Biochemist: The target is a hemerythrin-like domain-containing protein from Rhodocyclales: MDSTHREFVDQAVAVGKASDTEFPALFAALVEHTRQHFEHENELMRTYDFPARAEHEHEHQRILDEMDHLAQRVANGRIGMARAYVEGVPIWFANHLATMDTDLAAYLKRQRG

The starting binder is an antibody Fv: VH: EVQLVESGPSLVKPSQTLSLTCSVTGDSITKGYWNWIRKFPGNKLEFMGYIKEFGSTFYKPSLKSRISITRDTSKNQYFLQLNSVTAEDTATYYCARSNSRFILLWGAFDYWGQGTSVTVSS VL: DIQMTQTTSSLSASLGDGITISCRASQDIHKFLNWYQQKPDGTVKLLIYYSQFLYSGVPSRFSGSGSGTDYSLTISNLEQEDIATYFCQQRLQLPWTFGGGTKLEIK

Predicted structure:
Amino acid sequence: MDSTHREFVDQAVAVGKASDTEFPALFAALVEHTRQHFEHENELMRTYDFPARAEHEHEHQRILDEMDHLAQRVANGRIGMARAYVEGVPIWFANHLATMDTDLAAYLKRQRG
Amino acid sequence: EVQLVESGPSLVKPSQTLSLTCSVTGDSITKGYWNWIRKFPGNKLEFMGYIKEFGSTFYKPSLKSRISITRDTSKNQYFLQLNSVTAEDTATYYCARSNSRFILLWGAFDYWGQGTSVTVSS
Amino acid sequence: DIQMTQTTSSLSASLGDGITISCRASQDIHKFLNWYQQKPDGTVKLLIYYSQFLYSGVPSRFSGSGSGTDYSLTISNLEQEDIATYFCQQRLQLPWTFGGGTKLEIK
Repeated sequence: MDSTHREFVDQAVAVGKASDTEFPALFAALVEHTRQHFEHENELMRTYDFPARAEHEHEHQRILDEMDHLAQRVANGRIGMARAYVEGVPIWFANHLATMDTDLAAYLKRQRG
Repeated sequence: EVQLVESGPSLVKPSQTLSLTCSVTGDSITKGYWNWIRKFPGNKLEFMGYIKEFGSTFYKPSLKSRISITRDTSKNQYFLQLNSVTAEDTATYYCARSNSRFILLWGAFDYWGQGTSVTVSS
Repeated sequence: DIQMTQTTSSLSASLGDGITISCRASQDIHKFLNWYQQKPDGTVKLLIYYSQFLYSGVPSRFSGSGSGTDYSLTISNLEQEDIATYFCQQRLQLPWTFGGGTKLEIK
């Protein structure tokens, strides 16, 4: 898992501990932080012509689309689904996406060496 | 409306290859995850594997040496091949779509075919 | 593989009753649990995902709860159409695994 995805997971865990009063602002910050980090990673993949770039960018867009939909619910006062999301995301990443993130990191290290 | 329909032989001899087709309407098999699940006599369900939107596959480890899941995107169909069958492969076989758009729904089988009964017997 | 156990293989209940179906995982599955309904004609539908959320079109008399290793499906105000077998499924780790099913009959 690269540093962008690790930071996403760590921030999601922290947001999951937030009070109901704090949650909307912390979730909005998570969305914006995630968007910025995914754009940086997408630029790296383009710069180094990463072979699995299309699949990684599709994964990034899927996550951002989900977060945008949840942000709309949060803005309307419905935080339950967003709370379940930030609770589940660290577990999901631990079990499902590690191989792709590891492939990108290994590829980038090979390009530097 | 998404619909999945299984087709193939209802009787297969031991040591032969079981070949099944899932025909999909109402959605493109180039999106999401397309699964095979079977139900044994006695009601035990077993997830067998999937093919997903970029053509990559996952197979249950105990089946990996005998199973192949492929697709024909022009016909919107995907296929199961199970080699070297025995009587223990007698089951009702289902194709099913699993959702890949929402992490909390990921891996849930939201559309199922009606199932096709397959008996392995000489 | 994660083992899923539904210790009750069948239940009988009357129309209008409430019932609860239990499911236990061999390890913590962190609410990554789904419930399915298989009608006598063989059709299968998703009812509940992530332990608690109703799938689109599922009546509100269905509800799910649980965490860790212990999960439940509750059906209130039973109707004739609820005659079915109910399966839990974990989706924490591949391969996905199912409980043995609980058959509901209306007496």

Where does it sit on the target?

Structural biologist: On a helical surface. VH meets a charged stretch around target E55, R62 and E66, and its CDR-H3 reaches across to target Y85 and W92. VL covers a more hydrophobic stretch around target M81, A84 and I91, interrupted by E87. Numbering is sequential along each chain. All structures and binding effects here are computed estimates that experiments would have to confirm.

Biochemist: The first step combines VH R101Q, VH F102G and VL F32H. Does it cost us anything in binding?

Structural biologist: Yes, a great deal of predicted binding is lost. In CDR-H3, VH F102 lies against target E66, L70, M81 and Y85, while VH R101 only grazes the surface. VL F32, in CDR-L1, covers target G88 and I91. Glycine removes a side chain and may loosen the loop, but the variant has no reliable pose, and no single substitution can be blamed. The starting design remains the incumbent, our best so far.

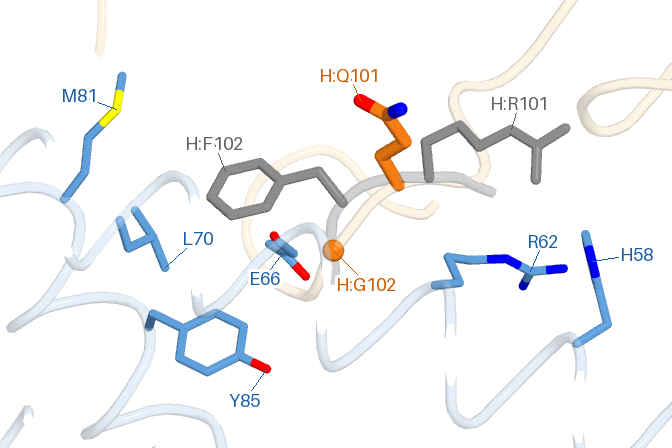
VH F102G and R101Q near target R62, E66, L70, M81 and Y85, with old side chains gray, new ones orange and target residues blue. In every panel, a dashed line is a polar contact in that particular model; only those that persist from model to model count as bonds in the text.

Biochemist: Does VH F102Y with VL R91D sacrifice binding strength?

Structural biologist: No, predicted strength improves, and both substitutions carry forward. VH Y102 rests against target E66 and H69, giving up the phenylalanine's contacts with target L70, M81 and Y85 and its backbone hydrogen bond to E66. The hydroxyl may suit that more polar setting. In CDR-L3, VL residue 91 reverses charge and goes from brushing target W92 to brushing H96. These contacts don't clearly explain the gain.

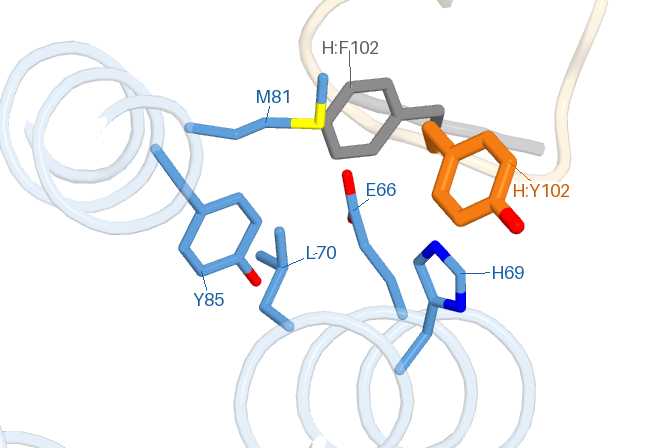
VH F102Y with target E66, H69, L70, M81 and Y85.

Biochemist: Do VH Y102S, VH L104S and VL W96L compromise binding relative to the new incumbent?

Structural biologist: Yes, severely, according to the prediction, so they are dropped. In the incumbent, VH Y102 touches target E66 and H69, and VH L104 sits against target A84 and Y85. Serines would offer much less packing surface. VL W96, in CDR-L3, has no consistent target contact but might support the loops. The variant can't be placed reliably, so the cause stays open.

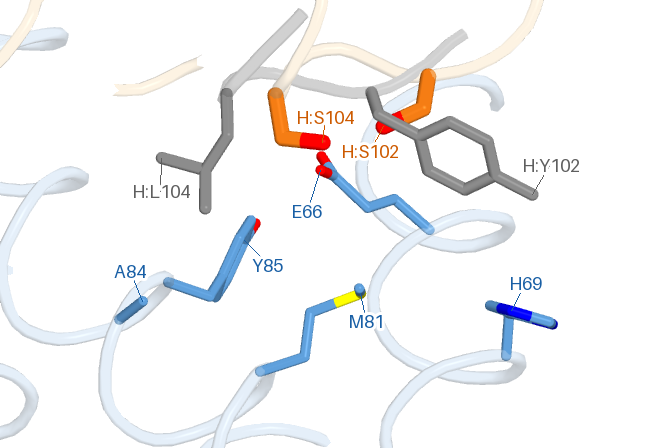
VH L104S and Y102S, overlaid on the incumbent's pose, with target E66, H69, A84 and Y85.

Biochemist: Where does VH S56Y with VL F53R stand against the incumbent?

Structural biologist: Far behind in predicted binding, so neither is kept. VH S56, in CDR-H2, hydrogen-bonds to target E55, and VL F53, in CDR-L2, covers target M81 and A84. Tyrosine may fit poorly at the first site, or arginine may be a bad match for the nonpolar second one. No dependable pose emerges to show which.

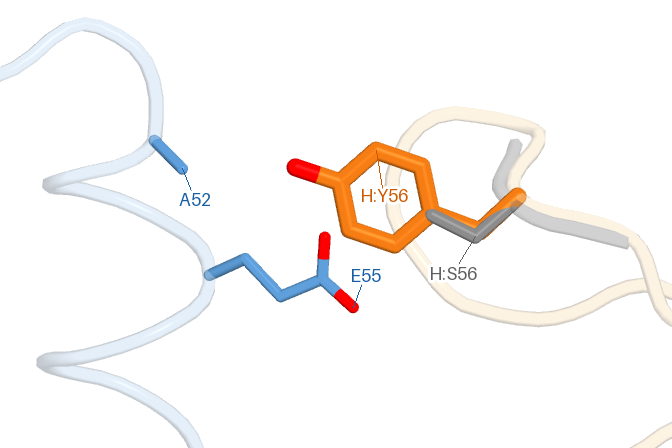
VH S56Y, overlaid on the incumbent's pose, beside target A52 and E55.

Biochemist: Is this a worse binder after VL Y50L and L92A?

Structural biologist: Yes, it is predicted to bind far worse, and the incumbent stays. VL Y50, in CDR-L2, leans on target A84 and hydrogen-bonds to E87, a bond leucine's side chain cannot make. VL L92, in CDR-L3, lies against target N95, where alanine would have less reach. Either loss could matter, though the variant's placement is uncertain.

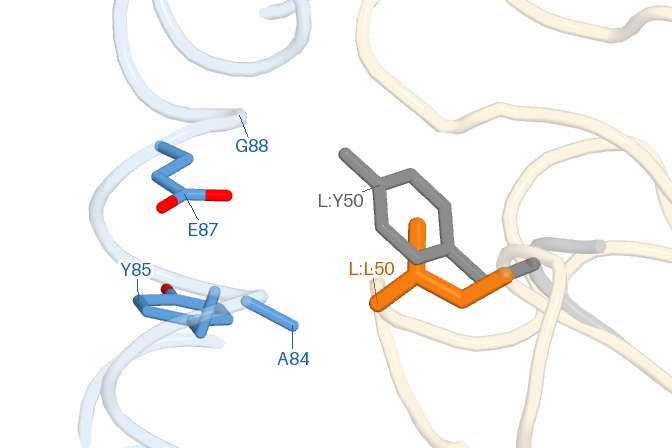
VL Y50L with target A84, Y85, E87 and G88.

Biochemist: Say whether VH F54I with VL L92I hurts or helps.

Structural biologist: It hurts predicted binding, so both are set aside. In CDR-H2, VH I54 still meets target A54, E55 and H58, and VL I92 keeps the leucine's contacts while adding target I91. However, VH E53 loses its hydrogen bond to target H58. Perhaps replacing the flat ring with a branched side chain shifts that neighbor, but the substitutions aren't separated.

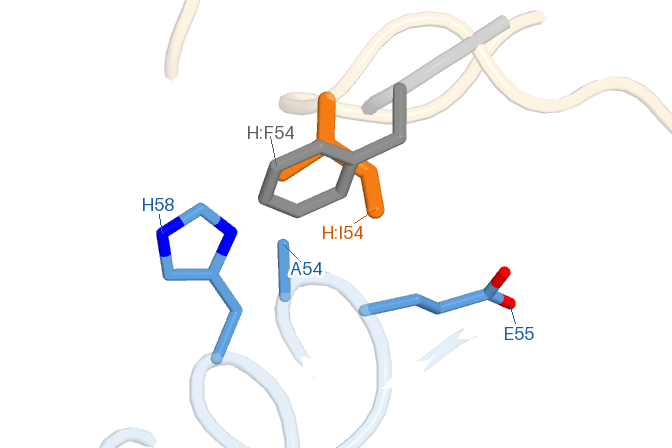
VH F54I against target A54, E55 and H58.

Biochemist: Do VH F54K, VH Y102H and VL H30V cost us any binding?

Structural biologist: Yes, the computed loss is large, and none is retained. Lysine replaces the VH ring lying on target A54, E55 and H58, histidine shrinks the one at target E66 and H69, and valine replaces the CDR-L1 histidine touching target I91. A lysine near target E55 looks attractive on charge alone, yet this combination yields no convincing pose.

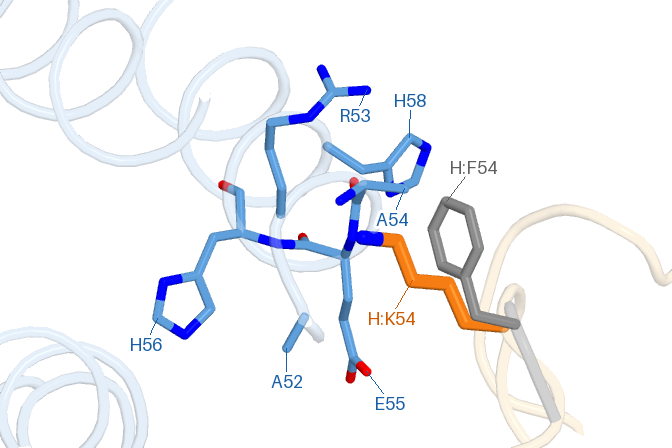
VH F54K, overlaid on the incumbent's pose, near target A54, E55 and H58.

Biochemist: Do VH E53S and S100L sacrifice binding strength?

Structural biologist: Yes, modelled strength falls, and the incumbent holds. VH E53 hydrogen-bonds to target H58 and forms a salt bridge with R62, despite lying near target E59. Serine trades all that for a backbone hydrogen bond to target E55. In CDR-H3, VH L100 keeps the backbone bond and packing with target R62 but loses the serine's side-chain bond. Elsewhere VH Y33 gains a bond to target E59, and VH W106 leaves target H96. Poorer polar pairing around target H58 and R62 is a plausible cause.

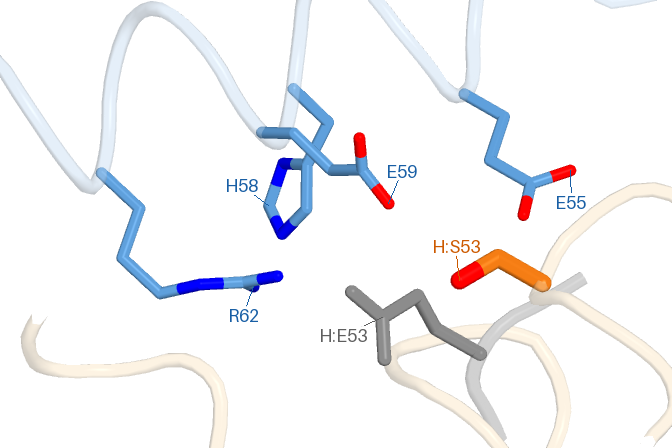
VH E53S with target E55, H58, E59 and R62.

Biochemist: Do VH I103Y and W106H compromise binding relative to the incumbent?

Structural biologist: Yes, they are expected to weaken it greatly and are discarded. Both are in CDR-H3. VH I103 nestles against target E66, Y85 and W92, with its backbone bonded to E66, while VH W106 lies on target W92 and H96. Tyrosine may be too bulky for the isoleucine's niche, but without a trustworthy pose or separate variants that is conjecture.

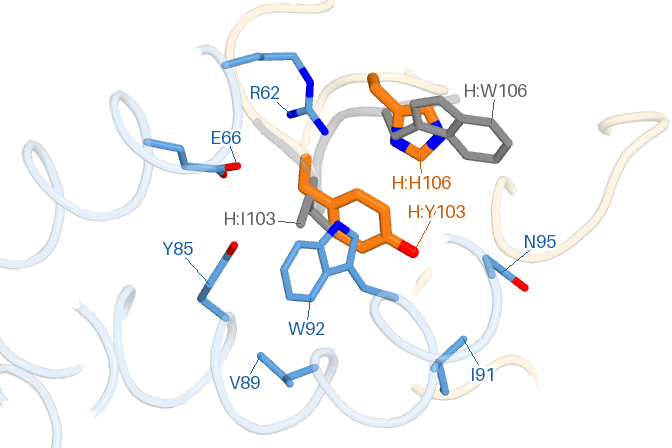
VH I103Y and W106H among target R62, E66, Y85 and W92.

Biochemist: Where does the variant with VH E53L and I103N stand?

Structural biologist: Far behind the incumbent in computed binding, so it goes no further. Leucine cannot reproduce the glutamate's polar bonds to target H58 and R62, and asparagine would put a polar amide where isoleucine meets target Y85 and W92. Both look like chemical mismatches, although the new contacts can't be established.

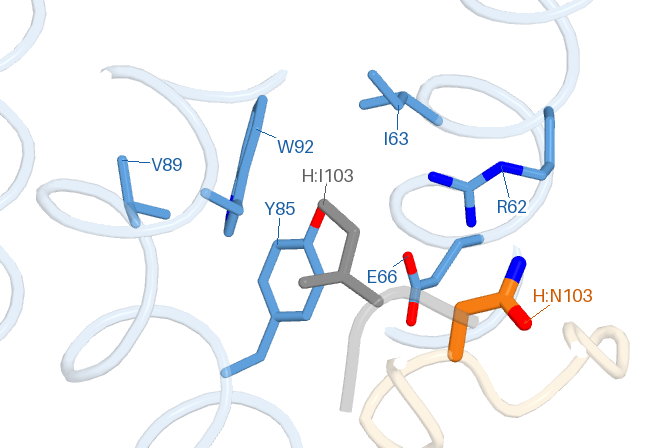
VH I103N with target E66, Y85, V89 and W92.

Biochemist: Is it a worse binder after VH F54Y, VH W106F and VL L92M?

Structural biologist: Yes, much worse in the prediction, and the incumbent is unchanged. The substitutions add a hydroxyl near target A54, E55 and H58, shrink the ring on target W92 and H96, and put a more flexible side chain by target N95. Each looks conservative, yet together they leave no credible pose. The old contacts don't explain so large a loss.

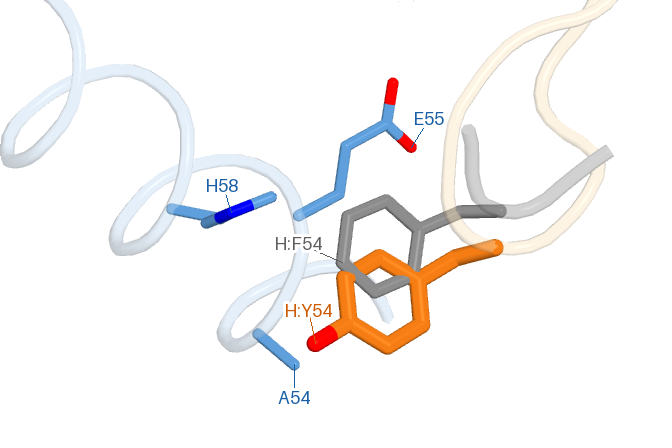
VH F54Y beside target A54, E55 and H58.

Biochemist: Say whether VH Y102S with VL L92V hurts or helps.

Structural biologist: It helps predicted binding, and this becomes the incumbent. VH S102 hydrogen-bonds to target E66 in place of the ring's packing on E66 and H69. VL V92 makes a backbone bond to target N95, where leucine packed on N95 and bonded to target H96. CDR-H3 also adjusts: VH N99 bonds to target R62 as VH S100 loses its backbone bond there, and VH I103 shifts some packing from target E66 to V89.

A small hydroxyl plausibly suits the target's carboxylate, though the valine may contribute too. Since VH Y102S is tolerated here, its earlier poor showing probably involves its companions, VH L104S or VL W96L.

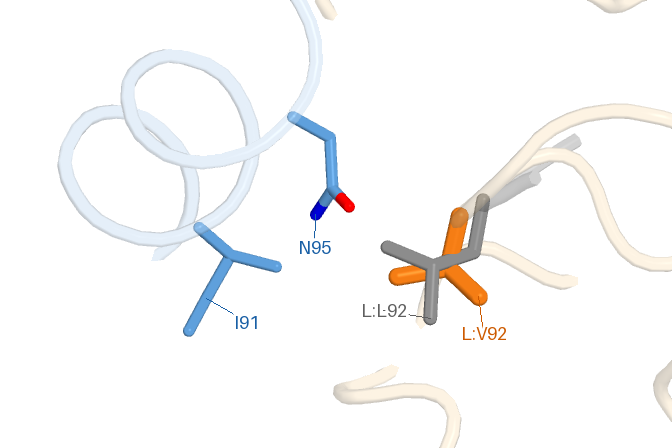
VL L92V with target I91 and N95.

Biochemist: Does VH I103F with VL Y50F cost us anything?

Structural biologist: Yes, predicted binding drops, and neither is adopted. VH F103 still touches target Y85 and W92, but exchanges V89 for G88 and loses the backbone bond to target E66. VH W106 also moves from target W92 and H96 to N95, suggesting that the larger ring displaces the loop. VL F50 keeps target A84 but loses G88 and, lacking a hydroxyl, the bond to E87. Either substitution could be responsible.

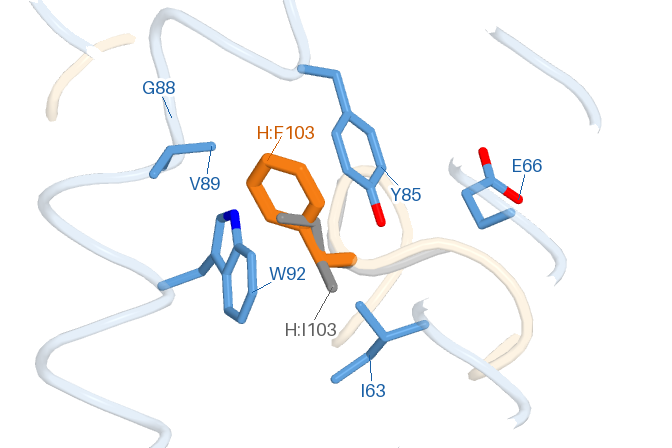
VH I103F among target E66, Y85, G88, V89 and W92.

Biochemist: Does VH Y33Q with VL F53V sacrifice binding strength?

Structural biologist: Yes, computed strength declines, so the incumbent stands. VH Y33, in CDR-H1, only skims target E59, and glutamine finds no steady partner. VL V53 keeps target M81 but no longer reaches A84. Elsewhere VH K52 gains a salt bridge to target E59, while VH N99 loses its bond to target R62. Thinner cover of the nonpolar patch would fit both this and the VL F53R result, though neither isolates the position.

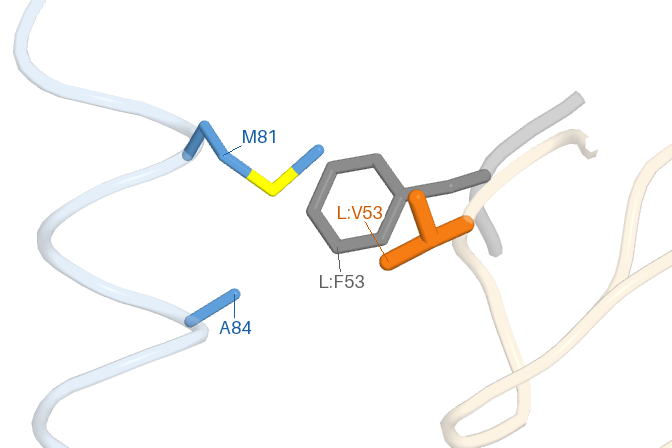
VL F53V against target M81 and A84.

Biochemist: Do VH S56R, VH W106E and VL Q52R compromise binding relative to the incumbent?

Structural biologist: No, they are a predicted improvement, and all are kept. VH R56 turns the serine's hydrogen bond with target E55 into a salt bridge. VH E106 gives up target H96 but still packs against W92, hydrogen-bonds to it, and forms a salt bridge with target R62. VL R52, in CDR-L2, grazes target A84 and E87, where glutamine had no steady contact. VH K52 loses its bridge to target E55, and VH S100 regains its backbone bond to target R62 as VH N99 lets go. Better charge matching probably helps, but the credit can't be divided.

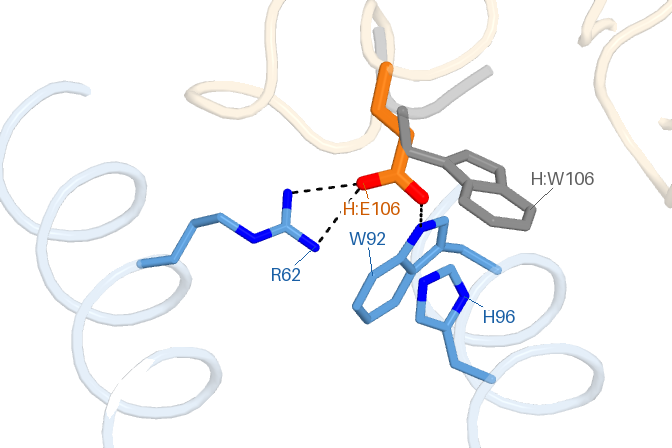
VH W106E with target R62, W92 and H96.

Biochemist: Which design is best overall?

Structural biologist: That one, carrying VH S56R, F102S and W106E with VL Q52R, R91D and L92V. It is predicted to bind far better than the start, with a confidently modelled interface. Its sequence is: VH: EVQLVESGPSLVKPSQTLSLTCSVTGDSITKGYWNWIRKFPGNKLEFMGYIKEFGRTFYKPSLKSRISITRDTSKNQYFLQLNSVTAEDTATYYCARSNSRSILLEGAFDYWGQGTSVTVSS VL: DIQMTQTTSSLSASLGDGITISCRASQDIHKFLNWYQQKPDGTVKLLIYYSRFLYSGVPSRFSGSGSGTDYSLTISNLEQEDIATYFCQQDVQLPWTFGGGTKLEIK

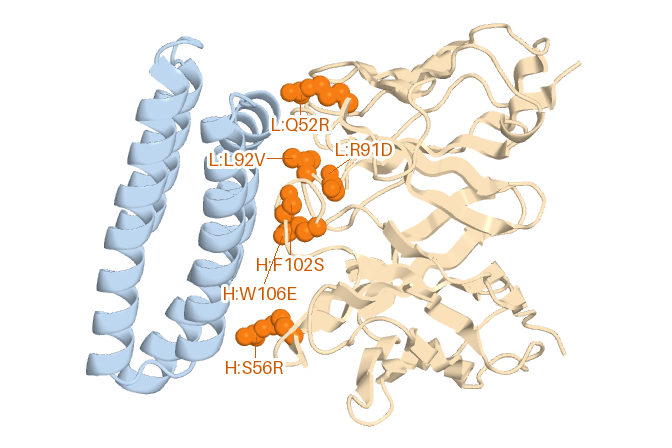
The whole final complex, with the target pale blue, the binder pale orange and side chains that differ from the start as orange spheres.

Biochemist: What does this target want from a binder?

Structural biologist: On the charged stretch, the predictions favor complementary polar partners: VH R56 for target E55, VH K52 for target E59, VH E53 for target H58, VH E106 and the VH S100 backbone for target R62, and a small hydroxyl at VH 102 for target E66.

They also favor closely fitted packing: VH F54 by target A54 and H58, aliphatic VH I103 among target Y85, V89 and W92, VH L104 on target A84, and rings at VL 30, 32 and 53 over target I91, G88 and M81. VL Y50 and K31 supply a hydroxyl and a positive charge for target E87, and compact VL V92 offers its backbone to target N95.

They disfavor combinations that put an aromatic or polar residue at VH 103, replace VH E53, VH F54 or VL F53, or remove the VL Y50 hydroxyl. Every step changes several residues, so each of these preferences remains an inference.